The target is S-adenosylmethionine tRNA ribosyltransferase from Bacteroidota, or possibly one domain of it. The site is mostly helical, with adjoining loops, and mixes hydrophobic, polar and charged side chains.

Target sequence: MQHYEEIATTILSTATHRGAEKSTCPSEIARMLFPDNWRNHMQDVREVATDLHKKGSVVITQKGVPVDVEHMKGPVRIKISKIN

The binder is a nanobody, whose framework carries the loops CDR1, CDR2 and CDR3.

Starting sequence: EVQLVESGGGLVQPGGSLRLSCAASGRTSIIILMAWYRQAPGKGRELVAGIFSSGNIAYADSVKGRFTISRDNAKNTLYLQMNSLRPEDTAVYYCAAITLVRLYGPTGRFELIDYWGQGTLVTVSS

Modelled complex:
């Protein structure tokens, strides 16, 4: 993926600095990195967030509960994982 | 180890301008993102602007069009030009250097290693 490190760094830094009780979302990350065409990058951000989730670095939630990332639809939140 | 020293904060009237500087030293070759964060009283730190090692730049929505981040690679110095300042920009501004590491091999989790300056206070008030 062309932007993996930049997206991953932005997700992790944003979620980390909000703390374990707050969250971010894919559209916020996309607007930070790709402000002129952020919608075209939404899937890239979702894919990187999914990879970070599978590796244990973040938790992806919907309505406050962890989501099945293989079947997620609609808006999600991304939180830093409390396990290191 | 990376050391960061900020300067340039101060008191300014709404609509005014300030330029922040951050001098970096040490093992700077591993850094993927140099950025400015800010923290208002009672709030968490939030990203203001960053430059990736690739040259790509990120801005928070709240500062877009008013703030400009830049760097001088020869001096290892990061700058933030802040124009059209508003009272809500009042905060301690921190310079940060961030690297991304993967723990425990190619399938391991990603972790940030970050280095921070001491912070410089920006106050925007009549």
């Amino acid at each position: 993926m062309q932007h993996y490190e930049e997206i991953a760094t932005t997700i992790l830094s944003t979620a980390t600095h909000r703390g374990a009780e707050k969250s971010t979302c894919p559209s916020e990350i996309a607007r930070m990195l790709f402000p002129d065409n952020w919608r075209n990058h939404m899937q890239d951000v979702r894919e990187v967030a999914t990879d970070l989730h599978k590796k244990g670095s973040v938790v992806i939630t919907q309505k406050g509960v962890p989501v099945d990332v293989e079947h997620m639809k609609g808006p999600v939140r991304i939180k830093i994982s409390k396990i290191n | 180890e990376v050391q960061l020293v900020e300067s340039g904060g101060g008191l300014v009237q709404p609509g005014g301008s300030l330029r922040l500087s951050c001098a970096a030293s040490g093992r700077t070759s591993i850094i993927i993102l140099m950025a400015w964060y800010r923290q208002a009283p009672g709030k968490g730190r939030e990203l203001v602007a960053g430059i990736f090692s690739s040259g790509n730049i990120a801005y928070a929505d709240s500062v877009k069009g008013r703030f400009t981040i830049s760097r001088d690679n020869a001096k290892n110095t990061l700058y933030l030009q802040m124009n059209s300042l508003r009272p809500e920009d009042t905060a301690v501004y921190y310079c940060a250097a961030i690297t991304l590491v993967r723990l425990y091999g190619p399938t391991g989790r990603f972790e940030l290693i970050d280095y921070w300056g001491q912070g410089t206070l920006v106050t925007v008030s009549s």

None of these nanobodies has been made or assayed; their structures and outcomes are all computed. Numbering runs sequentially along each chain, not by an antibody scheme. Every swap is made in the binder, on the best design so far, called the parent.

Q: The starting design has no reliable pose, so its contacts are unknown. What comes of swapping Leu33 to Arg in CDR1, Ile57 to Val in CDR2 and Leu112 to His in CDR3?

A: The variant ranks worse. Its pose is also uncertain, and no single swap can be blamed.

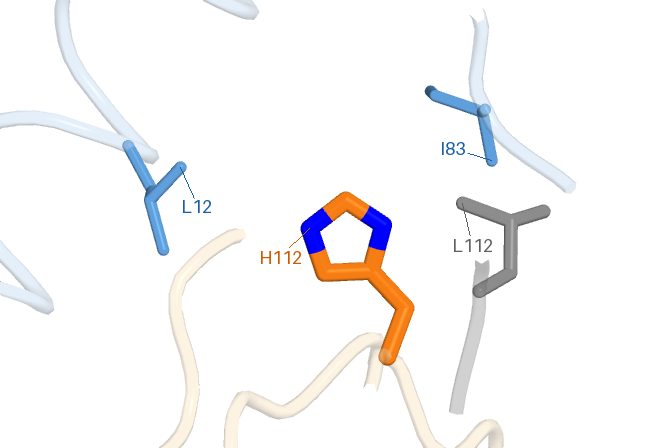
Leu112 to His near target Leu12 and Ile83, with the parent laid onto the variant's pose, the old side chain gray, the new one orange and target residues blue. The close-ups each come from a single predicted structure, whose polar contacts are dashed; the discussion ignores those that don't recur across predictions.

Q: What about Phe52 to Pro in CDR2, again with no known contacts?

A: Predicted affinity falls. The pose stays unresolved, though proline may strain the backbone here.

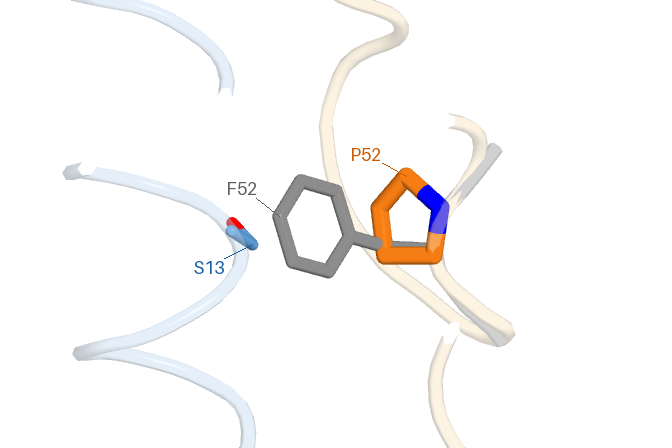
Phe52 to Pro, overlaid in the variant's pose, with target Ser13.

Q: How does the same position respond to Phe52 to Met, a flexible hydrophobic replacement?

A: It underperforms in silico, still without a dependable pose. Since methionine lacks proline's backbone constraint, the two results suggest that the phenyl ring itself is useful.

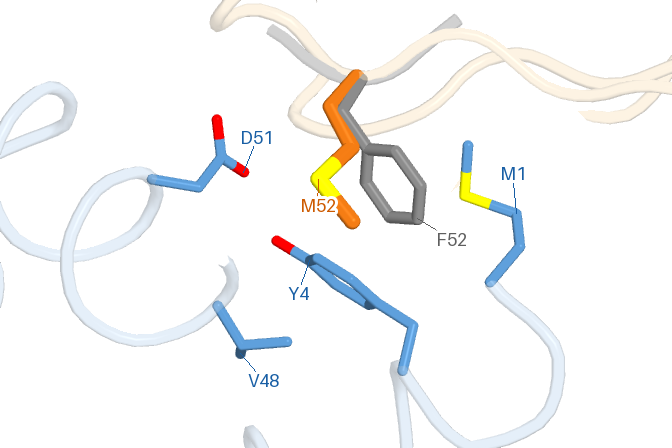
Phe52 to Met, overlaid in the variant's pose, with target Met1, Tyr4, Val48 and Asp51.

Q: CDR3 also holds a phenylalanine with unknown partners. What does Phe110 to Leu do?

A: The variant ranks far better and becomes the parent. A credible pose appears, with Leu110 against target Leu52 and a backbone hydrogen bond to target Ser57. Leucine probably fits a space that suits a rigid ring poorly.

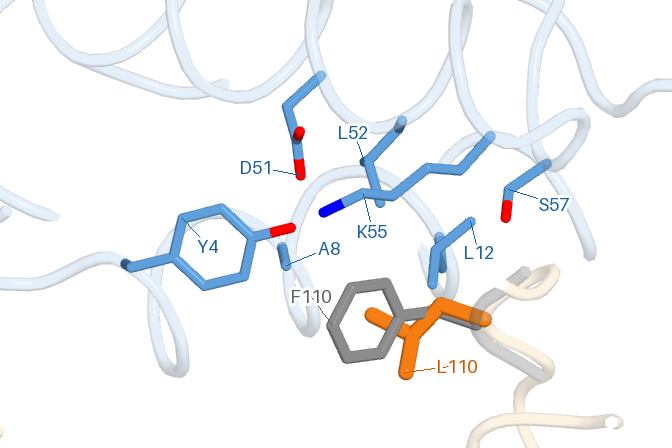
Phe110 to Leu among target Tyr4, Leu12, Leu52 and Ser57.

Q: Ser54 in CDR2 hydrogen-bonds to target Glu6. What follows from Ser54 to Met?

A: Predicted affinity falls sharply, and the pose becomes unreliable. Methionine cannot replace the hydroxyl's bond to the carboxylate, and its length may crowd the site.

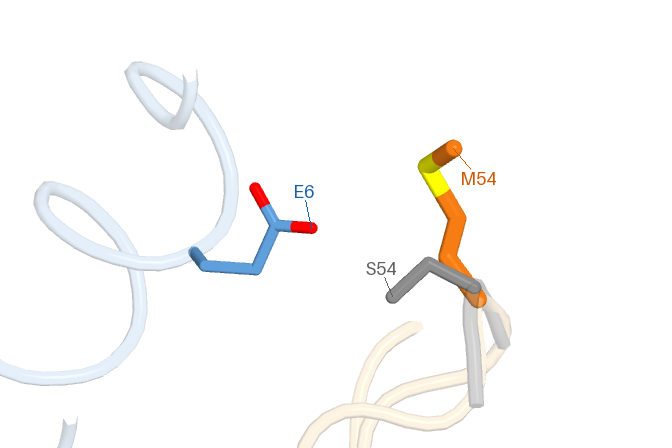
Ser54 to Met beside target Glu6.

Q: Leu110 rests on target Leu52, with a backbone bond to target Ser57. How does Leu110 to Met compare?

A: It ranks about the same, so leucine stays. Methionine keeps both contacts. Binder Arg45, Leu100 and Leu112 gain packing on target His17, Glu5 and Thr9 respectively, while binder Ile32 loses target Glu5. Either nonaromatic hydrophobic chain seems to serve.

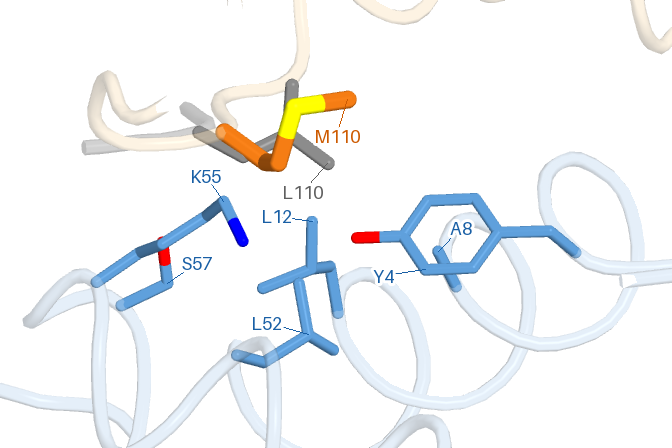
Leu110 to Met among target Tyr4, Leu12, Leu52 and Ser57.

Q: Binder Leu33 touches target Thr9, binder Phe52 covers target Glu6, Thr9 and Leu33, and binder Ile57 grazes target Met32 and Leu33. What happens with Leu33 to Ile, Phe52 to Arg and Ile57 to Met?

A: The variant ranks far worse and has no trustworthy pose. Putting a charge in place of a well-packed ring is a plausible cause, but the other swaps may contribute.

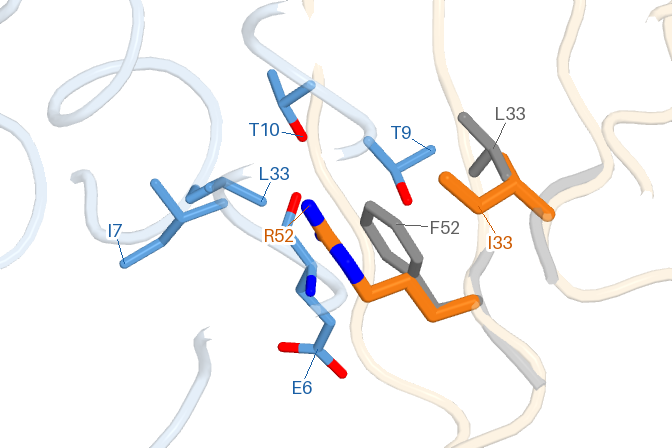
Phe52 to Arg and Leu33 to Ile, overlaid in the parent's pose, with target Glu6, Thr9, Thr10 and Leu33.

Q: Arg102 in CDR3 lies near target Lys55, another positive charge. What is the effect of Arg102 to Ile?

A: Predicted affinity falls. Ile102 finds no lasting partner, although binder Leu110 and Leu112 gain packing on target Tyr4 and Thr9 respectively. The contacts do not explain the loss.

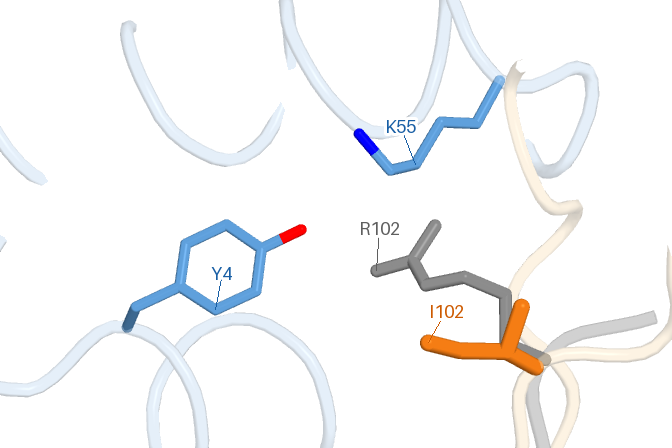
Arg102 to Ile with target Tyr4 and Lys55.

Q: Ala58 in CDR2 touches target Met32. Where does Ala58 to Leu rank?

A: It outperforms the parent in silico by a wide margin and is carried forward. Leu58 reaches target Thr10, Met32 and Leu33. In the framework, Tyr37 gains a hydrogen bond to the backbone of target Ser13, and Leu47 meets target Met32. The larger side chain likely fills hydrophobic space that alanine leaves empty.

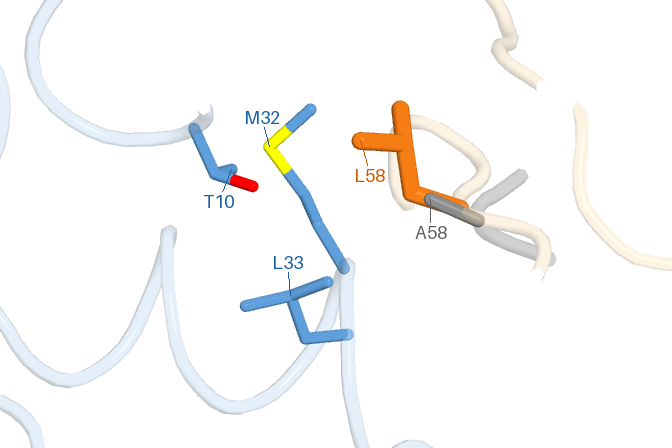
Ala58 to Leu with target Thr10, Met32 and Leu33.

Q: Ile32 in CDR1 leans on target Glu5. What does Ile32 to Asn change?

A: Predicted affinity holds roughly level, and the parent stays. Asn32 only brushes that glutamate, binder Leu110 gains target Tyr4, and binder Leu100 loses target Thr9. The isoleucine's packing appears dispensable.

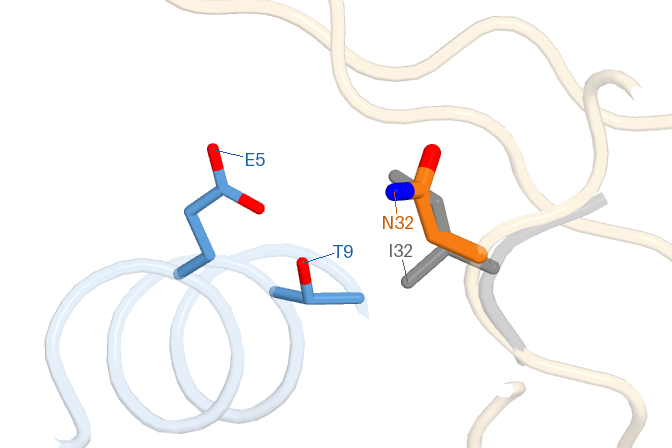
Ile32 to Asn near target Glu5 and Thr9.

Q: Leu110 now contacts target Leu12 and Leu52 and keeps its backbone bond to target Ser57. How does Leu110 to Trp fare?

A: It ranks worse. Trp110 packs against and hydrogen-bonds to target Tyr4, keeping target Leu52 and Ser57 but losing Leu12. Neighbouring binder Arg109 loses its bond to the backbone of target Ser81. As with phenylalanine, a ring here may keep the loop from seating well.

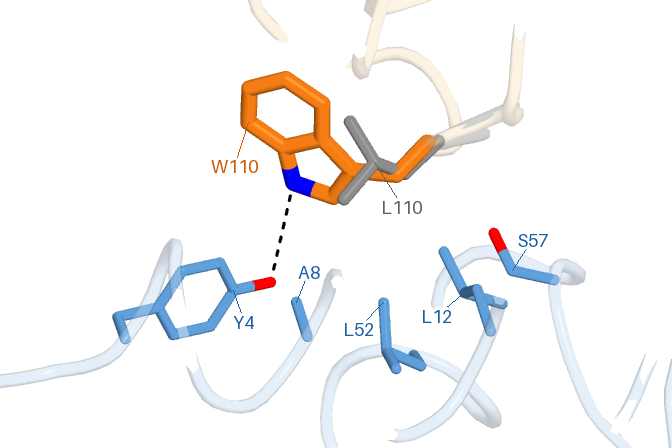
Leu110 to Trp among target Tyr4, Leu12, Leu52 and Ser57.

Q: Gly108 in CDR3 skims target Lys55. What results from Gly108 to Glu?

A: The ranking is essentially unchanged, and the swap is not kept. Glu108 forms no salt bridge with the lysine, though binder Thr107 gains a hydrogen bond to its backbone. Position 108 probably lies too far out for the charge to help.

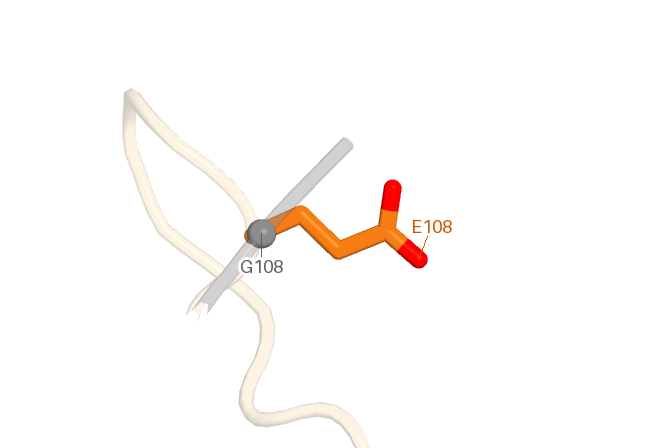
Gly108 to Glu, with no target residue near enough to draw.

Q: Binder Phe52 covers target Glu6, Thr9 and Leu33, Tyr59 in CDR2 pairs backbones with target Met32, and Leu100 in CDR3 touches target Thr9. What about Phe52 to Tyr, Tyr59 to Asn and Leu100 to Met?

A: Predicted affinity falls steeply. Tyr52 keeps the packing and adds hydrogen bonds to target Glu6 and Thr10, Asn59 retains the backbone pairing, and Met100 makes only glancing contacts. Binder Tyr37 shifts its bond from target Ser13 to His17, and binder Arg45 loses its backbone bond to that histidine. The framework may sit less well, but the responsible swap is not isolated.

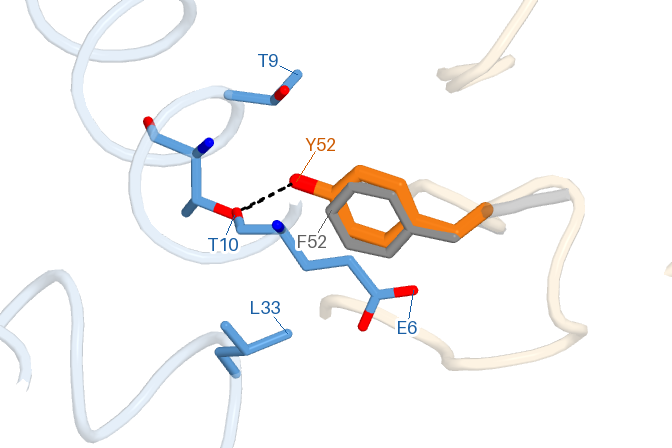
Phe52 to Tyr with target Glu6, Thr9, Thr10 and Leu33.

Q: In CDR3, Thr107 and Gly108 graze target Lys55, while Arg109 bonds to the backbones of target Gly56 and Ser81 and lies along target Gly56, Ser57 and Ile83. What do Thr107 to Tyr, Gly108 to Ser and Arg109 to Ile do together?

A: They underperform in silico. Tyr107 has no stable contact, and Ser108 and Ile109 hardly reach the target. Losing arginine's network is the likeliest reason, though that swap is not tried alone.

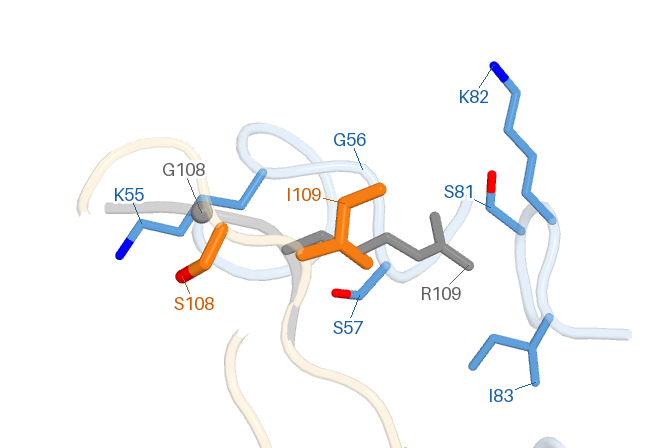
Arg109 to Ile and Gly108 to Ser with target Lys55, Gly56, Ser57, Ser81 and Ile83.

Q: Thr28 in CDR1 and Tyr104 in CDR3 have no persistent contacts, and binder Ile32 touches target Glu5. What comes of Thr28 to Leu, Ile32 to Asn and Tyr104 to Pro?

A: Predicted affinity rises, and all three swaps enter the parent. Leu28 and Pro104 still lack steady partners, and Asn32 brushes target Glu5. Binder Thr107 now packs against target Lys55 and bonds to its backbone, binder Leu110 gains target Tyr4, and binder Leu100 loses target Thr9. Ile32 to Asn alone is neutral, so the gain presumably involves the other swaps, perhaps through proline shaping CDR3.

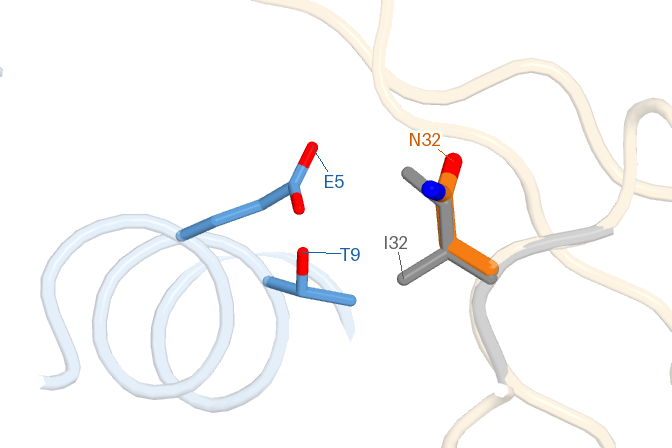
Ile32 to Asn with target Glu5 and Thr9.

Q: Leu112 in CDR3 sits on target Leu12 and Ser13. How does Leu112 to Tyr rank?

A: Far worse. Tyr112 keeps those contacts, adds target Thr16 and hydrogen-bonds to target His17. However, backbone bonds vanish between binder Arg45 and target His17 and between binder Arg109 and target Lys55, and binder Leu47 leaves target Thr14. The ring may wedge the surfaces apart.

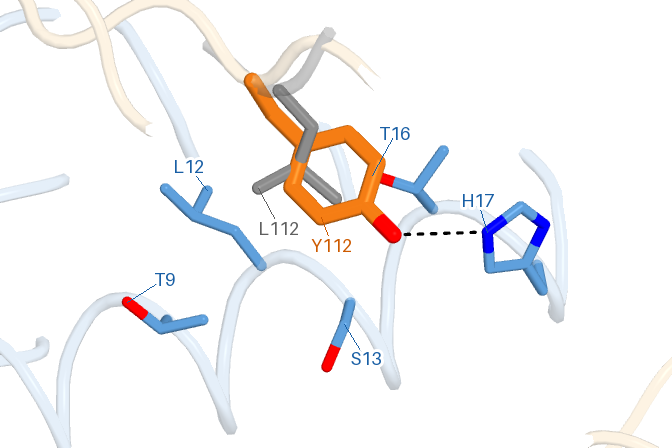
Leu112 to Tyr with target Leu12, Ser13, Thr16 and His17.

Q: With leucine still on target Leu12 and Ser13, what does Leu112 to Phe give?

A: Predicted affinity falls, though less than with tyrosine. Phe112 touches target Leu12, Ser13 and Thr16, and no lost contact explains the drop. Aromatic bulk seems unwelcome here, with tyrosine's hydroxyl perhaps adding to the cost.

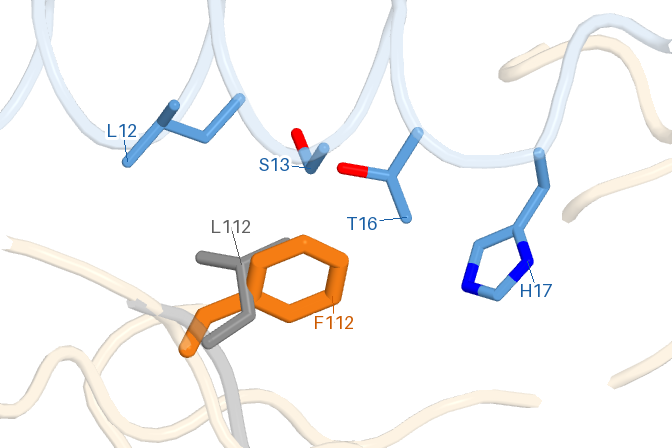
Leu112 to Phe with target Leu12, Ser13, Thr16 and His17.

The best design carries Thr28 to Leu, Ile32 to Asn, Ala58 to Leu, Tyr104 to Pro and Phe110 to Leu. It ranks far better than the start and has a confidently modelled interface.

Final sequence: EVQLVESGGGLVQPGGSLRLSCAASGRLSIINLMAWYRQAPGKGRELVAGIFSSGNILYADSVKGRFTISRDNAKNTLYLQMNSLRPEDTAVYYCAAITLVRLPGPTGRLELIDYWGQGTLVTVSS

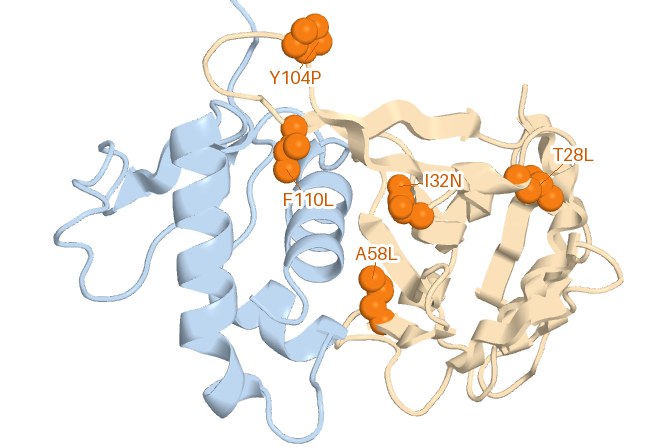
The final complex, with the target pale blue, the binder pale orange and side chains that differ from the start as orange spheres.

Against this target, the predictions favor well-sized hydrophobic side chains in two regions. In CDR2, leucine at 58 covers target Thr10, Met32 and Leu33, and phenylalanine at 52 lies over target Glu6, Thr9 and Leu33. In CDR3, leucine or methionine at 110 meets target Leu52, and leucine at 112 meets target Leu12 and Ser13.

They also favor keeping the binder's polar contacts: Ser54 with target Glu6, probably Arg109 with the target's loop backbones, and framework Tyr37 and Arg45 with target Ser13 and His17. Binder Arg102 is preferred to isoleucine despite the nearby like charge, while positions 32 and 108 tolerate the single swaps tried.

The predictions disfavor aromatic rings at binder positions 110 and 112, methionine at 54 and the tested replacements of Phe52. Several variants add hydrogen bonds yet lose predicted affinity, so a new contact should be weighed against the backbone bonds lost around it.